Notebook on a 63-residue minibinder against a metallo-beta-lactamase domain protein from Digenea

Target, the metallo-beta-lactamase domain-containing protein from Digenea (possibly one domain of it): MGTDGYSVFVLHEGHYARSPDYVYRKCNTALIRGPAGAYVVNPGSVWNGPELLSSLKAAGIHEPEKDIKGVICTDGHAEHVGCMSTFGCADIMIVGYDIQMRGDKFLEHDFSCGITPYEFDENVSSCGL
Starting binder: MSLKEKADEILKEFSEGKEVDVESLFILLEYFAGNADKVKNFEEIAAKLAEFIDAELEEYEKQ

Computed backbone of the complex, before any changes:
């Protein structure tokens, strides 16, 4: 079965810009569809909810406030987590390594799984800076 | 270490046939979401992370 049945669509392209008085930060936001439901990755800042709902409908999510299974934020910065509550009907909220289920329950898991002890190749050059 | 530097290190290990942990998949997803035109594996990485999450939830529900 592999990864059959999963698709990823970038809904909003992020942008970073620096000026003397402030730093503009907008994250990339993506929709993942899978056999068990849909996820939103990095929903955006506190004001992003209405635009994100519109983008999700345009992408084919019929009732995005109800139809999103989970939200994945790659870290806890304001431009990623700010509008997570837009998806208050979701079953799962993920921030960094915290997989939170309803009722403030956090899933116990071992993120170190999948690494096999491995002989280091001391002659492997880096891919650059 | 920058996000790009972290991602490059992980991609090097992946290209060498090493398995990477789930923490590394989160890092790659953040990097690839910002650089979709530079990385052809973005969809595969995102799908693998979603698959991992779905599997963990399924196992939890069986308890």
């Amino acid at each position: 079965m592999g990864t059959d049945g999963y698709s990823v669509f970038v809904l909003h392209e992020g942008h970073y810009a620096r000026s003397p008085d402030y730093v503009y930060r907008k994250c990339n936001t993506a929709l993942i569809r899978g056999p068990a439901g849909a996820y939103v990755v990095n929903p955006g800042s506190v004001w992003n909810g209405p635009e994100l709902l519109s983008s999700l409908k345009a992408a084919g999510i019929h009732e995005p406030e109800k139809d999103i299974k989970g939200v994945i934020c790659t870290d806890g910065h304001a431009e990623h987590v700010g509008c997570m509550s837009t998806f208050g009907c979701a079953d799962i909220m993920i921030v960094g390594y915290d997989i939170q289920m309803r009722g403030d329950k956090f899933l116990e898991h071992d993120f170190s799984c999948g690494i096999t002890p491995y002989e280091f190749d001391e002659n492997v050059s880096s891919c650059g800076l | 270490m920058s996000l790009k530097e972290k991602a490059d290190e992980i991609l090097k290990e992946f290209s060498e046939g090493k398995e990477v942990d789930v923490e590394s998949l989160f890092i790659l997803l953040e990097y690839f979401a910002g650089n979709a035109d530079k990385v052809k594996n973005f969809e595969e990485i995102a799908a693998k992370l979603a698959e991992f999450i779905d599997a963990e939830l399924e196992e939890y529900e069986k308890q």

No binding has been measured here: structures and outcomes alike are computed by a structure prediction model.

The site on the target is broad and mostly nonpolar. Strand residues V8, V10, A30, I32, Y39, I92, I94 and M101 give it a greasy floor. Loops surround that floor and bring more polar or charged groups, among them E13, N28, K69, T74 and Y97, along with the nonpolar F111 and I115. N123 and V124 sit on a short helix at one edge.

The starting binder is a small helical protein, and its helices 2 and 3 make most of the contacts. On helix 3, F42 lies against the target's V8, V10 and A30, A46 and A50 reach I32, and I53 and L57 cover the strand residues further along. D54, on the same helix, pairs with the target's K69 and hydrogen-bonds to Y6 and Y39. On helix 2, F26 sits among the target's I94, Y97 and F111, and E23 hydrogen-bonds to Y97. This binder is the first reference.

The first design makes three changes on helix 3: F42N, E43A and D54E. It is predicted to destabilize the complex, so the reference stays. In the reference, F42 fills a nonpolar patch of the target (V8, V10, A30), E43 rests on V8, and D54 pairs with K69. The new model is too uncertain to show what replaces these contacts. Putting polar asparagine where a phenylalanine meets nonpolar residues is a likely cost, but the three changes come together and none can be singled out.

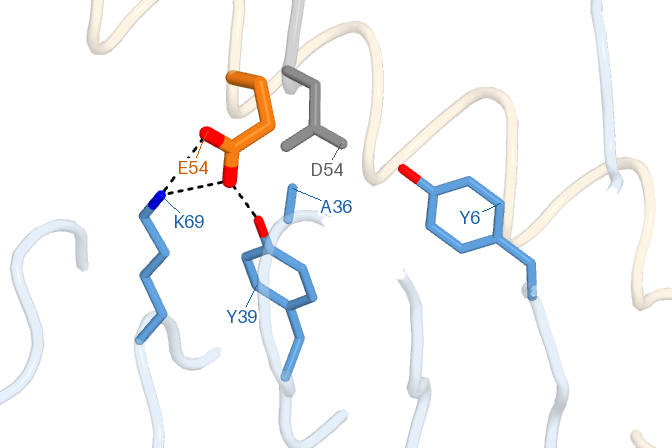
Close-up of D54E with the target's Y6, A36, Y39 and K69; the old side chain is gray, the new one orange and the target's residues blue. Dashes in these pictures mark polar contacts in a single prediction; a bond that most other predictions lack is treated as absent in the text.

The next design makes one change, E43I, on helix 3. It scores about level with the reference, which is kept. E43 lies against the target's V8, and isoleucine might be expected to suit that nonpolar neighbor better than a charged glutamate. The prediction shows no such gain, and the new side chain is not placed reliably enough to say why.

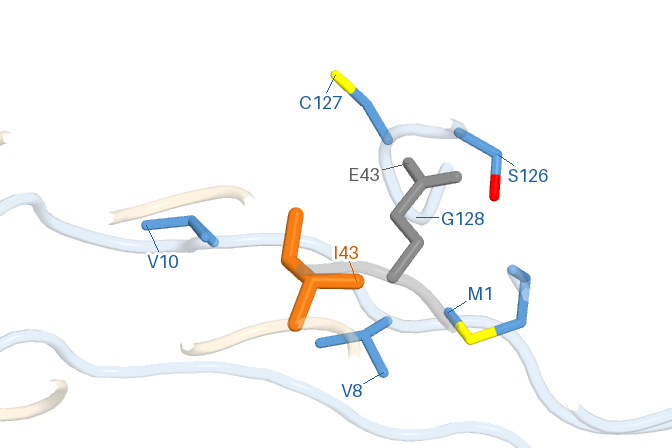
Close-up of E43I with the target's M1, V8, V10, S126, C127 and G128.

The next design combines E16D on helix 1 with F42R and D54Q on helix 3. It scores below the reference, which remains in place. E16 has no steady contact with the target. F42 sits on V8, V10 and A30, and D54 forms the salt bridge with K69. Arginine brings a charge to the nonpolar patch, while glutamine gives up the charge that pairs with K69, so either could plausibly hurt. The predicted pose is not dependable, and the changes are not tested apart.

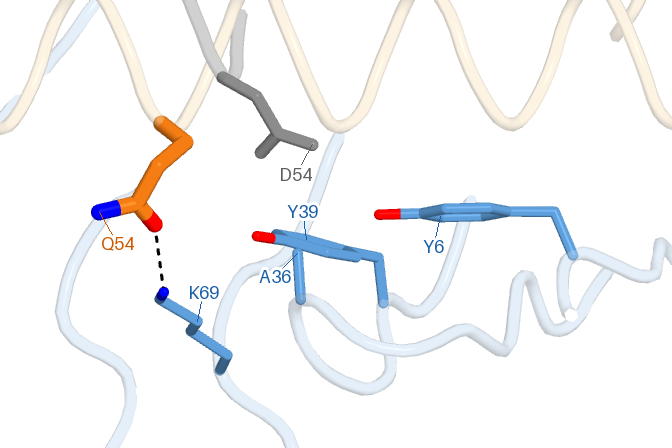
Close-up of D54Q with the target's Y6, A36, Y39 and K69.

The next design makes two changes, L11I on helix 1 and F42Y on helix 3. It is predicted to stabilize the complex by a large margin and becomes the reference. Position 11 has no steady target contact before or after. At position 42, the phenylalanine touched V8, V10 and A30; the tyrosine touches V10, A30 and the loop residue N28. Tyrosine keeps the aromatic ring for the nonpolar strand and adds a polar hydroxyl, which probably sits more easily beside N28. The binder also shifts in its pose: F26 leaves I94 and F111 for T74 and G96, and E30 gains a hydrogen bond to T74. Credit therefore stays shared between the two changes.

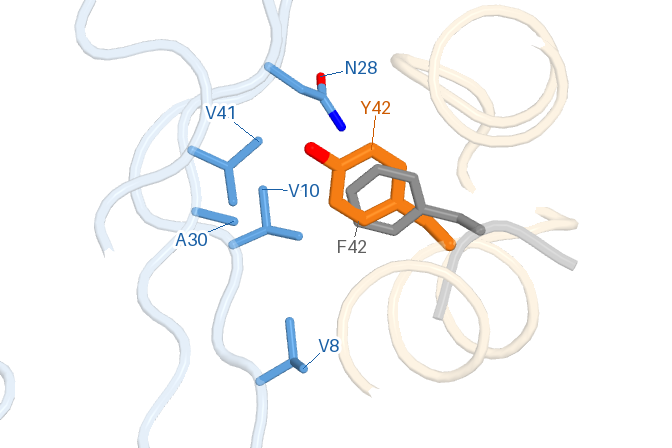
Close-up of F42Y with the target's V8, V10, N28, A30 and V41.

The next design makes one change, E30R, on helix 2. It is predicted to destabilize the complex, and the reference holds. E30 hydrogen-bonds to the target's T74 and H80 but lies near D75, which has the same negative charge. Arginine turns that clash into a salt bridge with D75 and still touches T74, so simple charge matching would have favored it. Around it, A33 loses its contact with N28 and L49 its contact with I72, while F26 regains Y97 and F111. These mixed shifts do not explain the result.

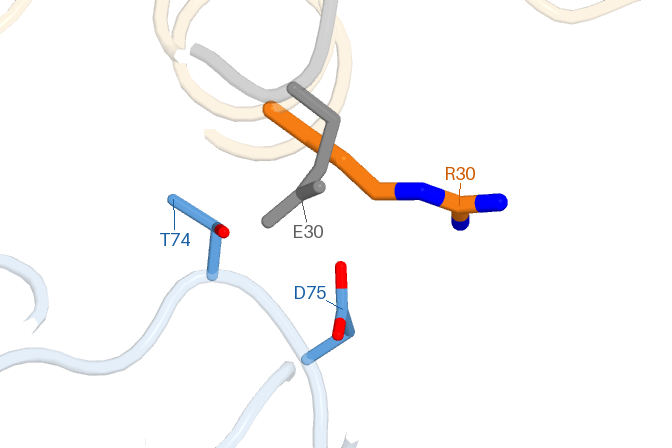
Close-up of E30R with the target's T74 and D75, the old binder laid onto the new pose.

The next design makes one change, A33D, in the loop after helix 2. It scores above the reference and replaces it. The small alanine only touched the target's N28. The aspartate touches both C27 and N28, and its side chain hydrogen-bonds to the backbone of N28. A likely reason is that a polar, charged side chain can use this exposed stretch of target backbone where a methyl group cannot. Elsewhere, V39 now meets V10 and E43 hydrogen-bonds to the backbone of V10, while E30 gives up its hydrogen bonds to T74 and H80.

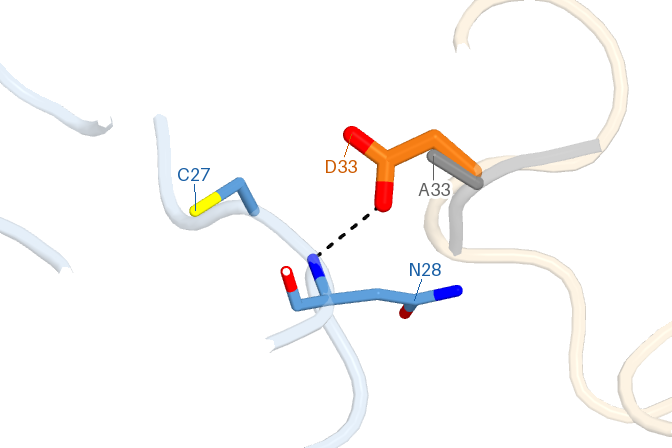
Close-up of A33D with the target's C27 and N28, the old binder laid onto the new pose.

The next design makes three changes: E19Y in the loop before helix 2, and Y42P and E56R on helix 3. It is predicted to destabilize the complex severely, so the reference is unchanged. E19 lies against the target's G114 and I115, Y42 against V10 and N28, and E56 only grazes L107 and H109. Proline fits poorly inside a helix and also removes the aromatic ring from position 42, which makes it a natural suspect. The new pose is unreliable, though, and the other two changes cannot be cleared.

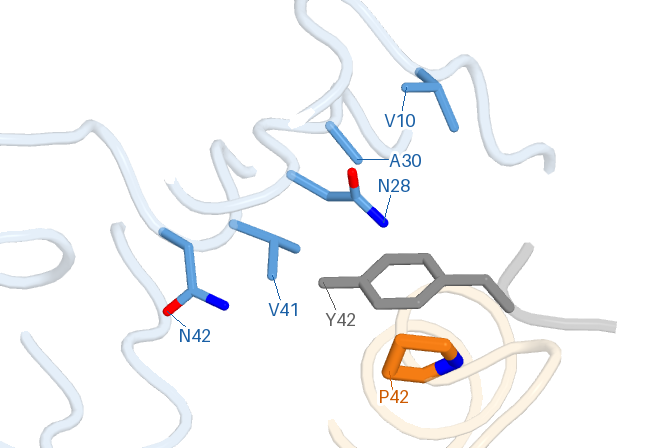
Close-up of Y42P with the target's V10, N28, A30, V41 and N42.

The next design makes one change, S24E, on helix 2. It scores far below the reference, which stays. This residue has no steady contact with the target as serine or as glutamate. The visible differences lie elsewhere: V39 and E43 lose their contacts with V10, including the hydrogen bond from E43 to its backbone, while A46 gains V8 and L49 gains I72. The contacts do not show how a change at position 24 produces so large a predicted loss.

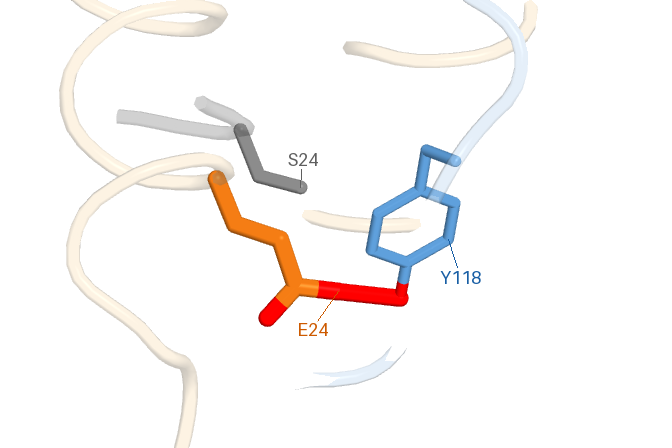
Close-up of S24E with the target's Y118.

The next design makes three changes: G34L in the loop after helix 2, and E43K and E44R on helix 3. It is predicted to destabilize the complex by a wide margin, and the reference is kept. G34 hydrogen-bonds through its backbone to the target's N28, and leucine has no steady contact there. E43 loses F9 and V10 and keeps only V8 as lysine. R44, by contrast, gains a hydrogen bond to the backbone of E119 and a contact with D121, of opposite charge. The bulk of leucine in place of glycine may disturb the loop, but nothing here separates its effect from the two charge reversals.

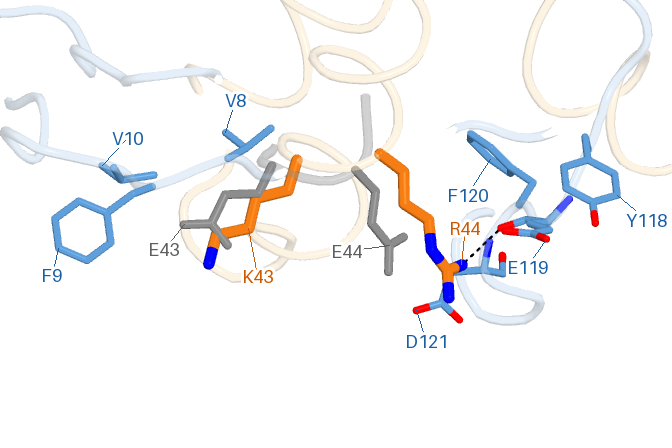
Close-up of E44R and E43K with the target's V8, F9, V10, Y118, E119, F120 and D121.

The next design makes one change, K48L, on helix 3. It scores about the same as the reference, which is retained. The lysine touches the target's T3, I115 and Y118 and hydrogen-bonds to the backbone of T116; the leucine keeps only T3. The model also loses the hydrogen bond between E23 and Y97 and the contact of I45 with F120. Several polar contacts go without a visible penalty, so they seem to matter little to this prediction.

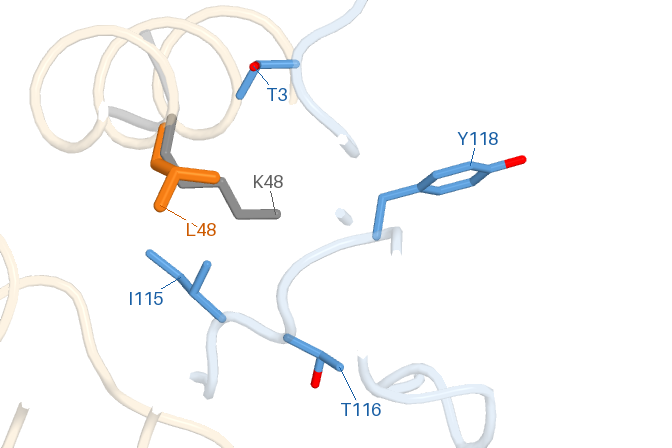
Close-up of K48L with the target's T3, I115, T116 and Y118.

The next design makes three changes: E13R on helix 1, and V39R and Y60F on helix 3. It is predicted to stabilize the complex and becomes the reference. R13 on the binder has no steady target contact, just like the glutamate before it. At position 39, valine touched the target's V10 and E13; arginine still touches V10 and forms a salt bridge with E13. F60 keeps the contacts of the tyrosine with M101 and L107. The new opposite-charge pair at position 39 is the clearest gain, though the three changes are not separated. The binder's N35 and A36 also gain hydrogen bonds from their backbones to the target's E13.

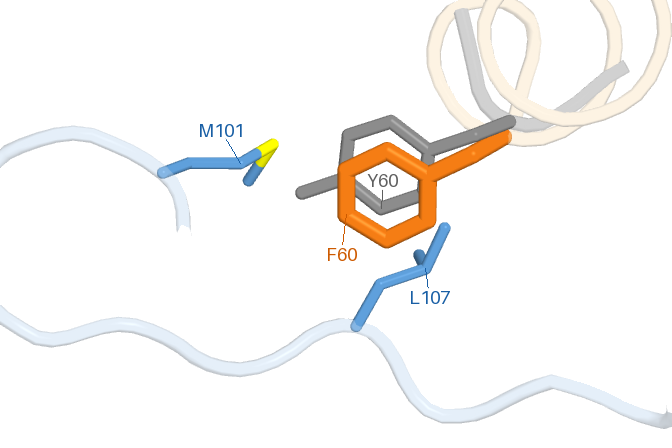
Close-up of Y60F with the target's M101 and L107.

The next design makes two changes on helix 2, V22I and F32K. It scores far below the reference, which stays. Isoleucine at position 22 keeps F111 but loses Y97 and the backbone hydrogen bond to F111. At position 32, phenylalanine lay against the helix residue V124, and lysine touches G14 instead. The pose shifts, and D33 loses both C27 and its hydrogen bond to the backbone of N28. Trading an aromatic ring for a charged chain beside a nonpolar valine is a probable cost, but this pair does not isolate it.

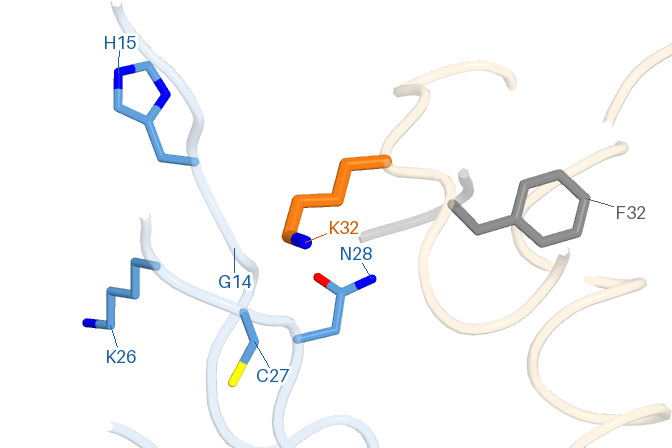
Close-up of F32K with the target's G14, H15, K26, C27 and N28, the old binder laid onto the new pose.

The next design pairs F32K on helix 2 with E56K on helix 3. It is predicted to destabilize the complex strongly, leaving the reference as it was. K32 gives up V124 and only grazes G14, H15 and N28. E56 had a marginal contact with H109 and F111, and K56 has no steady one. The pose shifts again, with D33 losing C27 and the backbone of N28. The loss of the nonpolar contact at position 32 looks the more substantial of the two local differences, but both changes are present.

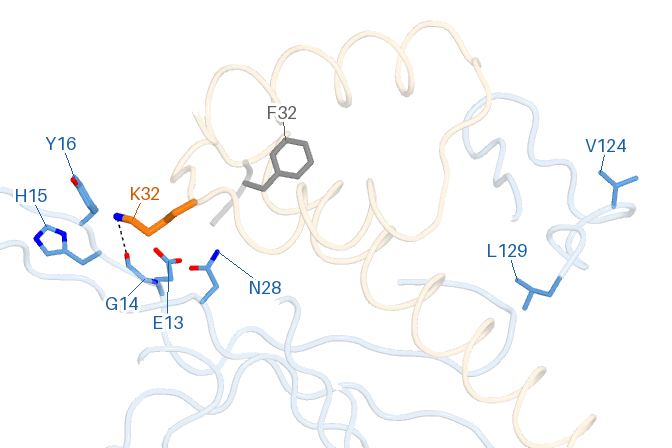
Close-up of F32K with the target's E13, G14, H15, Y16, N28, V124 and L129.

The next design combines V22I on helix 2 with E56K on helix 3. It scores about level with the reference, which is kept. I22 holds on to everything the valine had: Y97, F111 and the backbone hydrogen bond to F111. K56 rests on F111, where the glutamate made only slight contact. Valine and isoleucine are both nonpolar and close in size, which fits the small effect. Two hydrogen bonds disappear, from N35 to E13 and from K48 to the backbone of T116, with no clear predicted cost.

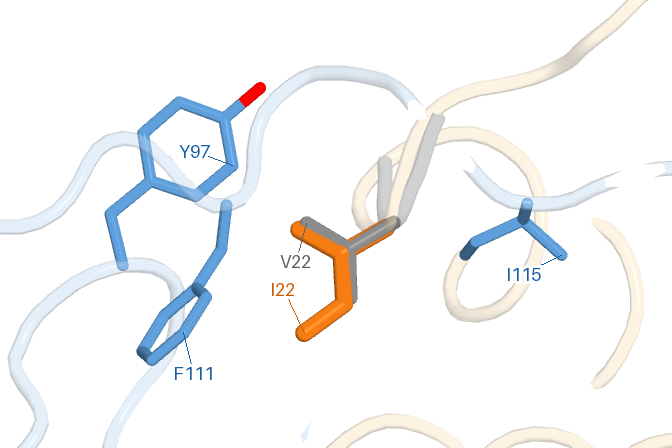
Close-up of V22I with the target's Y97, F111 and I115.

The next design makes one change, E51Q, on helix 3. It leaves the predicted stability essentially unchanged, and the reference stays. Glutamate and glutamine both touch the target's T3 and Y6. The two side chains are nearly the same size and differ mainly in charge, and neither target residue carries a charge that would reward the glutamate.

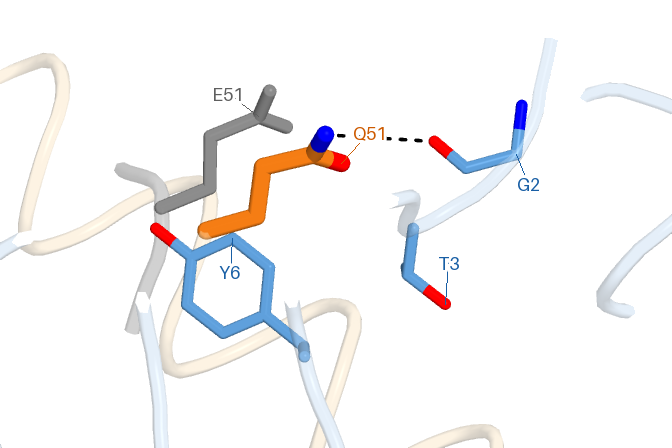
Close-up of E51Q with the target's G2, T3 and Y6.

The next design makes one change, F32K, on helix 2. It is predicted to destabilize the complex by a large margin, and the reference is unchanged. Here position 32 is tested alone. The phenylalanine covers V124; the lysine leaves it and makes only faint contact with G14, H15 and N28. The pose shifts, F14 loses F120, and D33 loses C27 and the backbone of N28. The likely reason is that a charged chain cannot replace the nonpolar ring against V124.

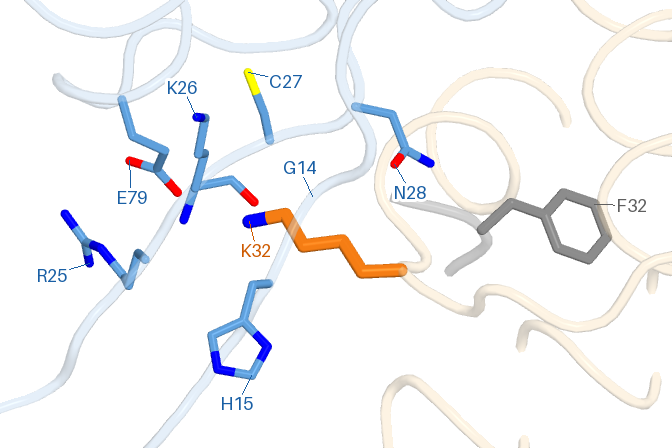
Close-up of F32K with the target's G14, H15, R25, K26, C27, N28 and E79, the old binder laid onto the new pose.

The next design makes three changes: K4L on helix 1, and G34A and K38L in the loop between helices 2 and 3. It scores below the reference, which remains. L4 gains only a faint touch on C127. A34 loses the backbone hydrogen bond that G34 makes to N28. K38 hydrogen-bonds to the backbone of N123, and leucine, having no polar group, cannot. The backbone hydrogen bonds from N35 and A36 to the target's E13 go as well. Lost polar contacts are a reasonable explanation, but the share of each change is unknown.

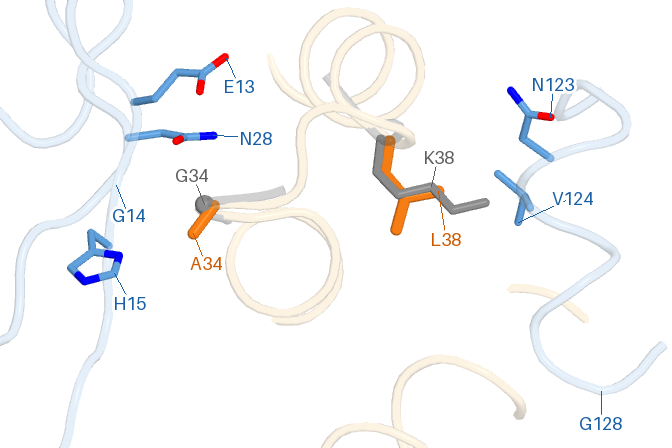
Close-up of K38L and G34A with the target's E13, G14, H15, N28, N123, V124 and G128.

The next design makes one change, A47I, on helix 3. It is predicted to destabilize the complex, so the reference stands. Alanine sits lightly near the target's T3, Y6 and V8. Isoleucine makes fuller contact with Y6 and V8, yet its neighbors A46 and A50 lose V8 and Y39. The larger side chain probably crowds a place that suits a small one.

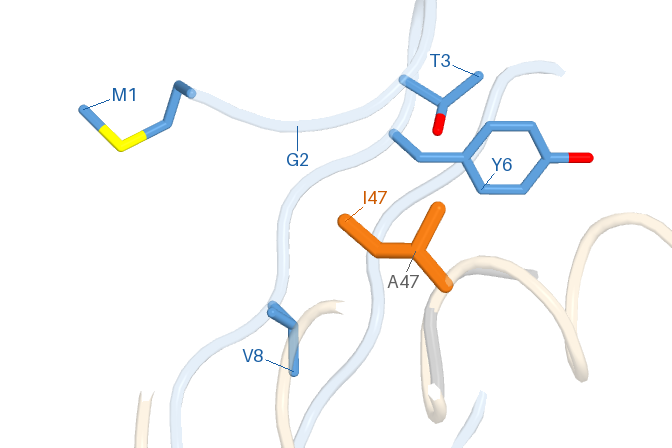
Close-up of A47I with the target's M1, G2, T3, Y6 and V8.

That leaves the reference carrying L11I, E13R, A33D, V39R, F42Y and Y60F as the best design overall, predicted to be far more stable in complex than the starting one.

Final binder: MSLKEKADEIIKRFSEGKEVDVESLFILLEYFDGNADKRKNYEEIAAKLAEFIDAELEEFEKQ

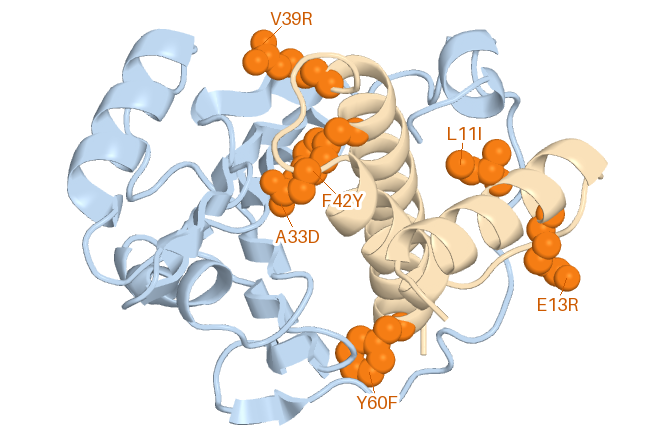
The whole final complex, with the target in pale blue, the binder in pale orange and the side chains that differ from the start as orange spheres.

Taken together, the predictions favor a binder that covers the target's nonpolar strands and meets the polar loops with matching groups. At position 42, facing V10 and N28, they favor tyrosine; the designs with asparagine, arginine or proline there all score lower, though always alongside other changes. At position 32, facing V124, they favor phenylalanine, and lysine is strongly disfavored even on its own. Position 47 favors a side chain as small as alanine near Y6 and V8.

In the loop facing N28, the predictions favor aspartate at position 33, a result seen in isolation. Glycine at 34 and lysine at 38 look worth keeping for their hydrogen bonds, but their replacements were only tested in groups. Arginine at 39 suits the target's E13 by charge, again without a test of its own. Aspartate at 54 pairs with K69, and both designs that alter it score lower, also in company with other changes.

Some positions look forgiving: 51 accepts glutamine, 48 accepts leucine, and 22 accepts isoleucine when paired with E56K. Isoleucine at 43 made little difference in the starting binder. Two warnings come from single changes that the contacts do not explain. Arginine at 30 is disfavored despite its salt bridge with D75, and glutamate at 24 is strongly disfavored though it has no steady contact with the target. A sensible contact on paper is therefore not enough, and a position away from the target can still matter to the prediction.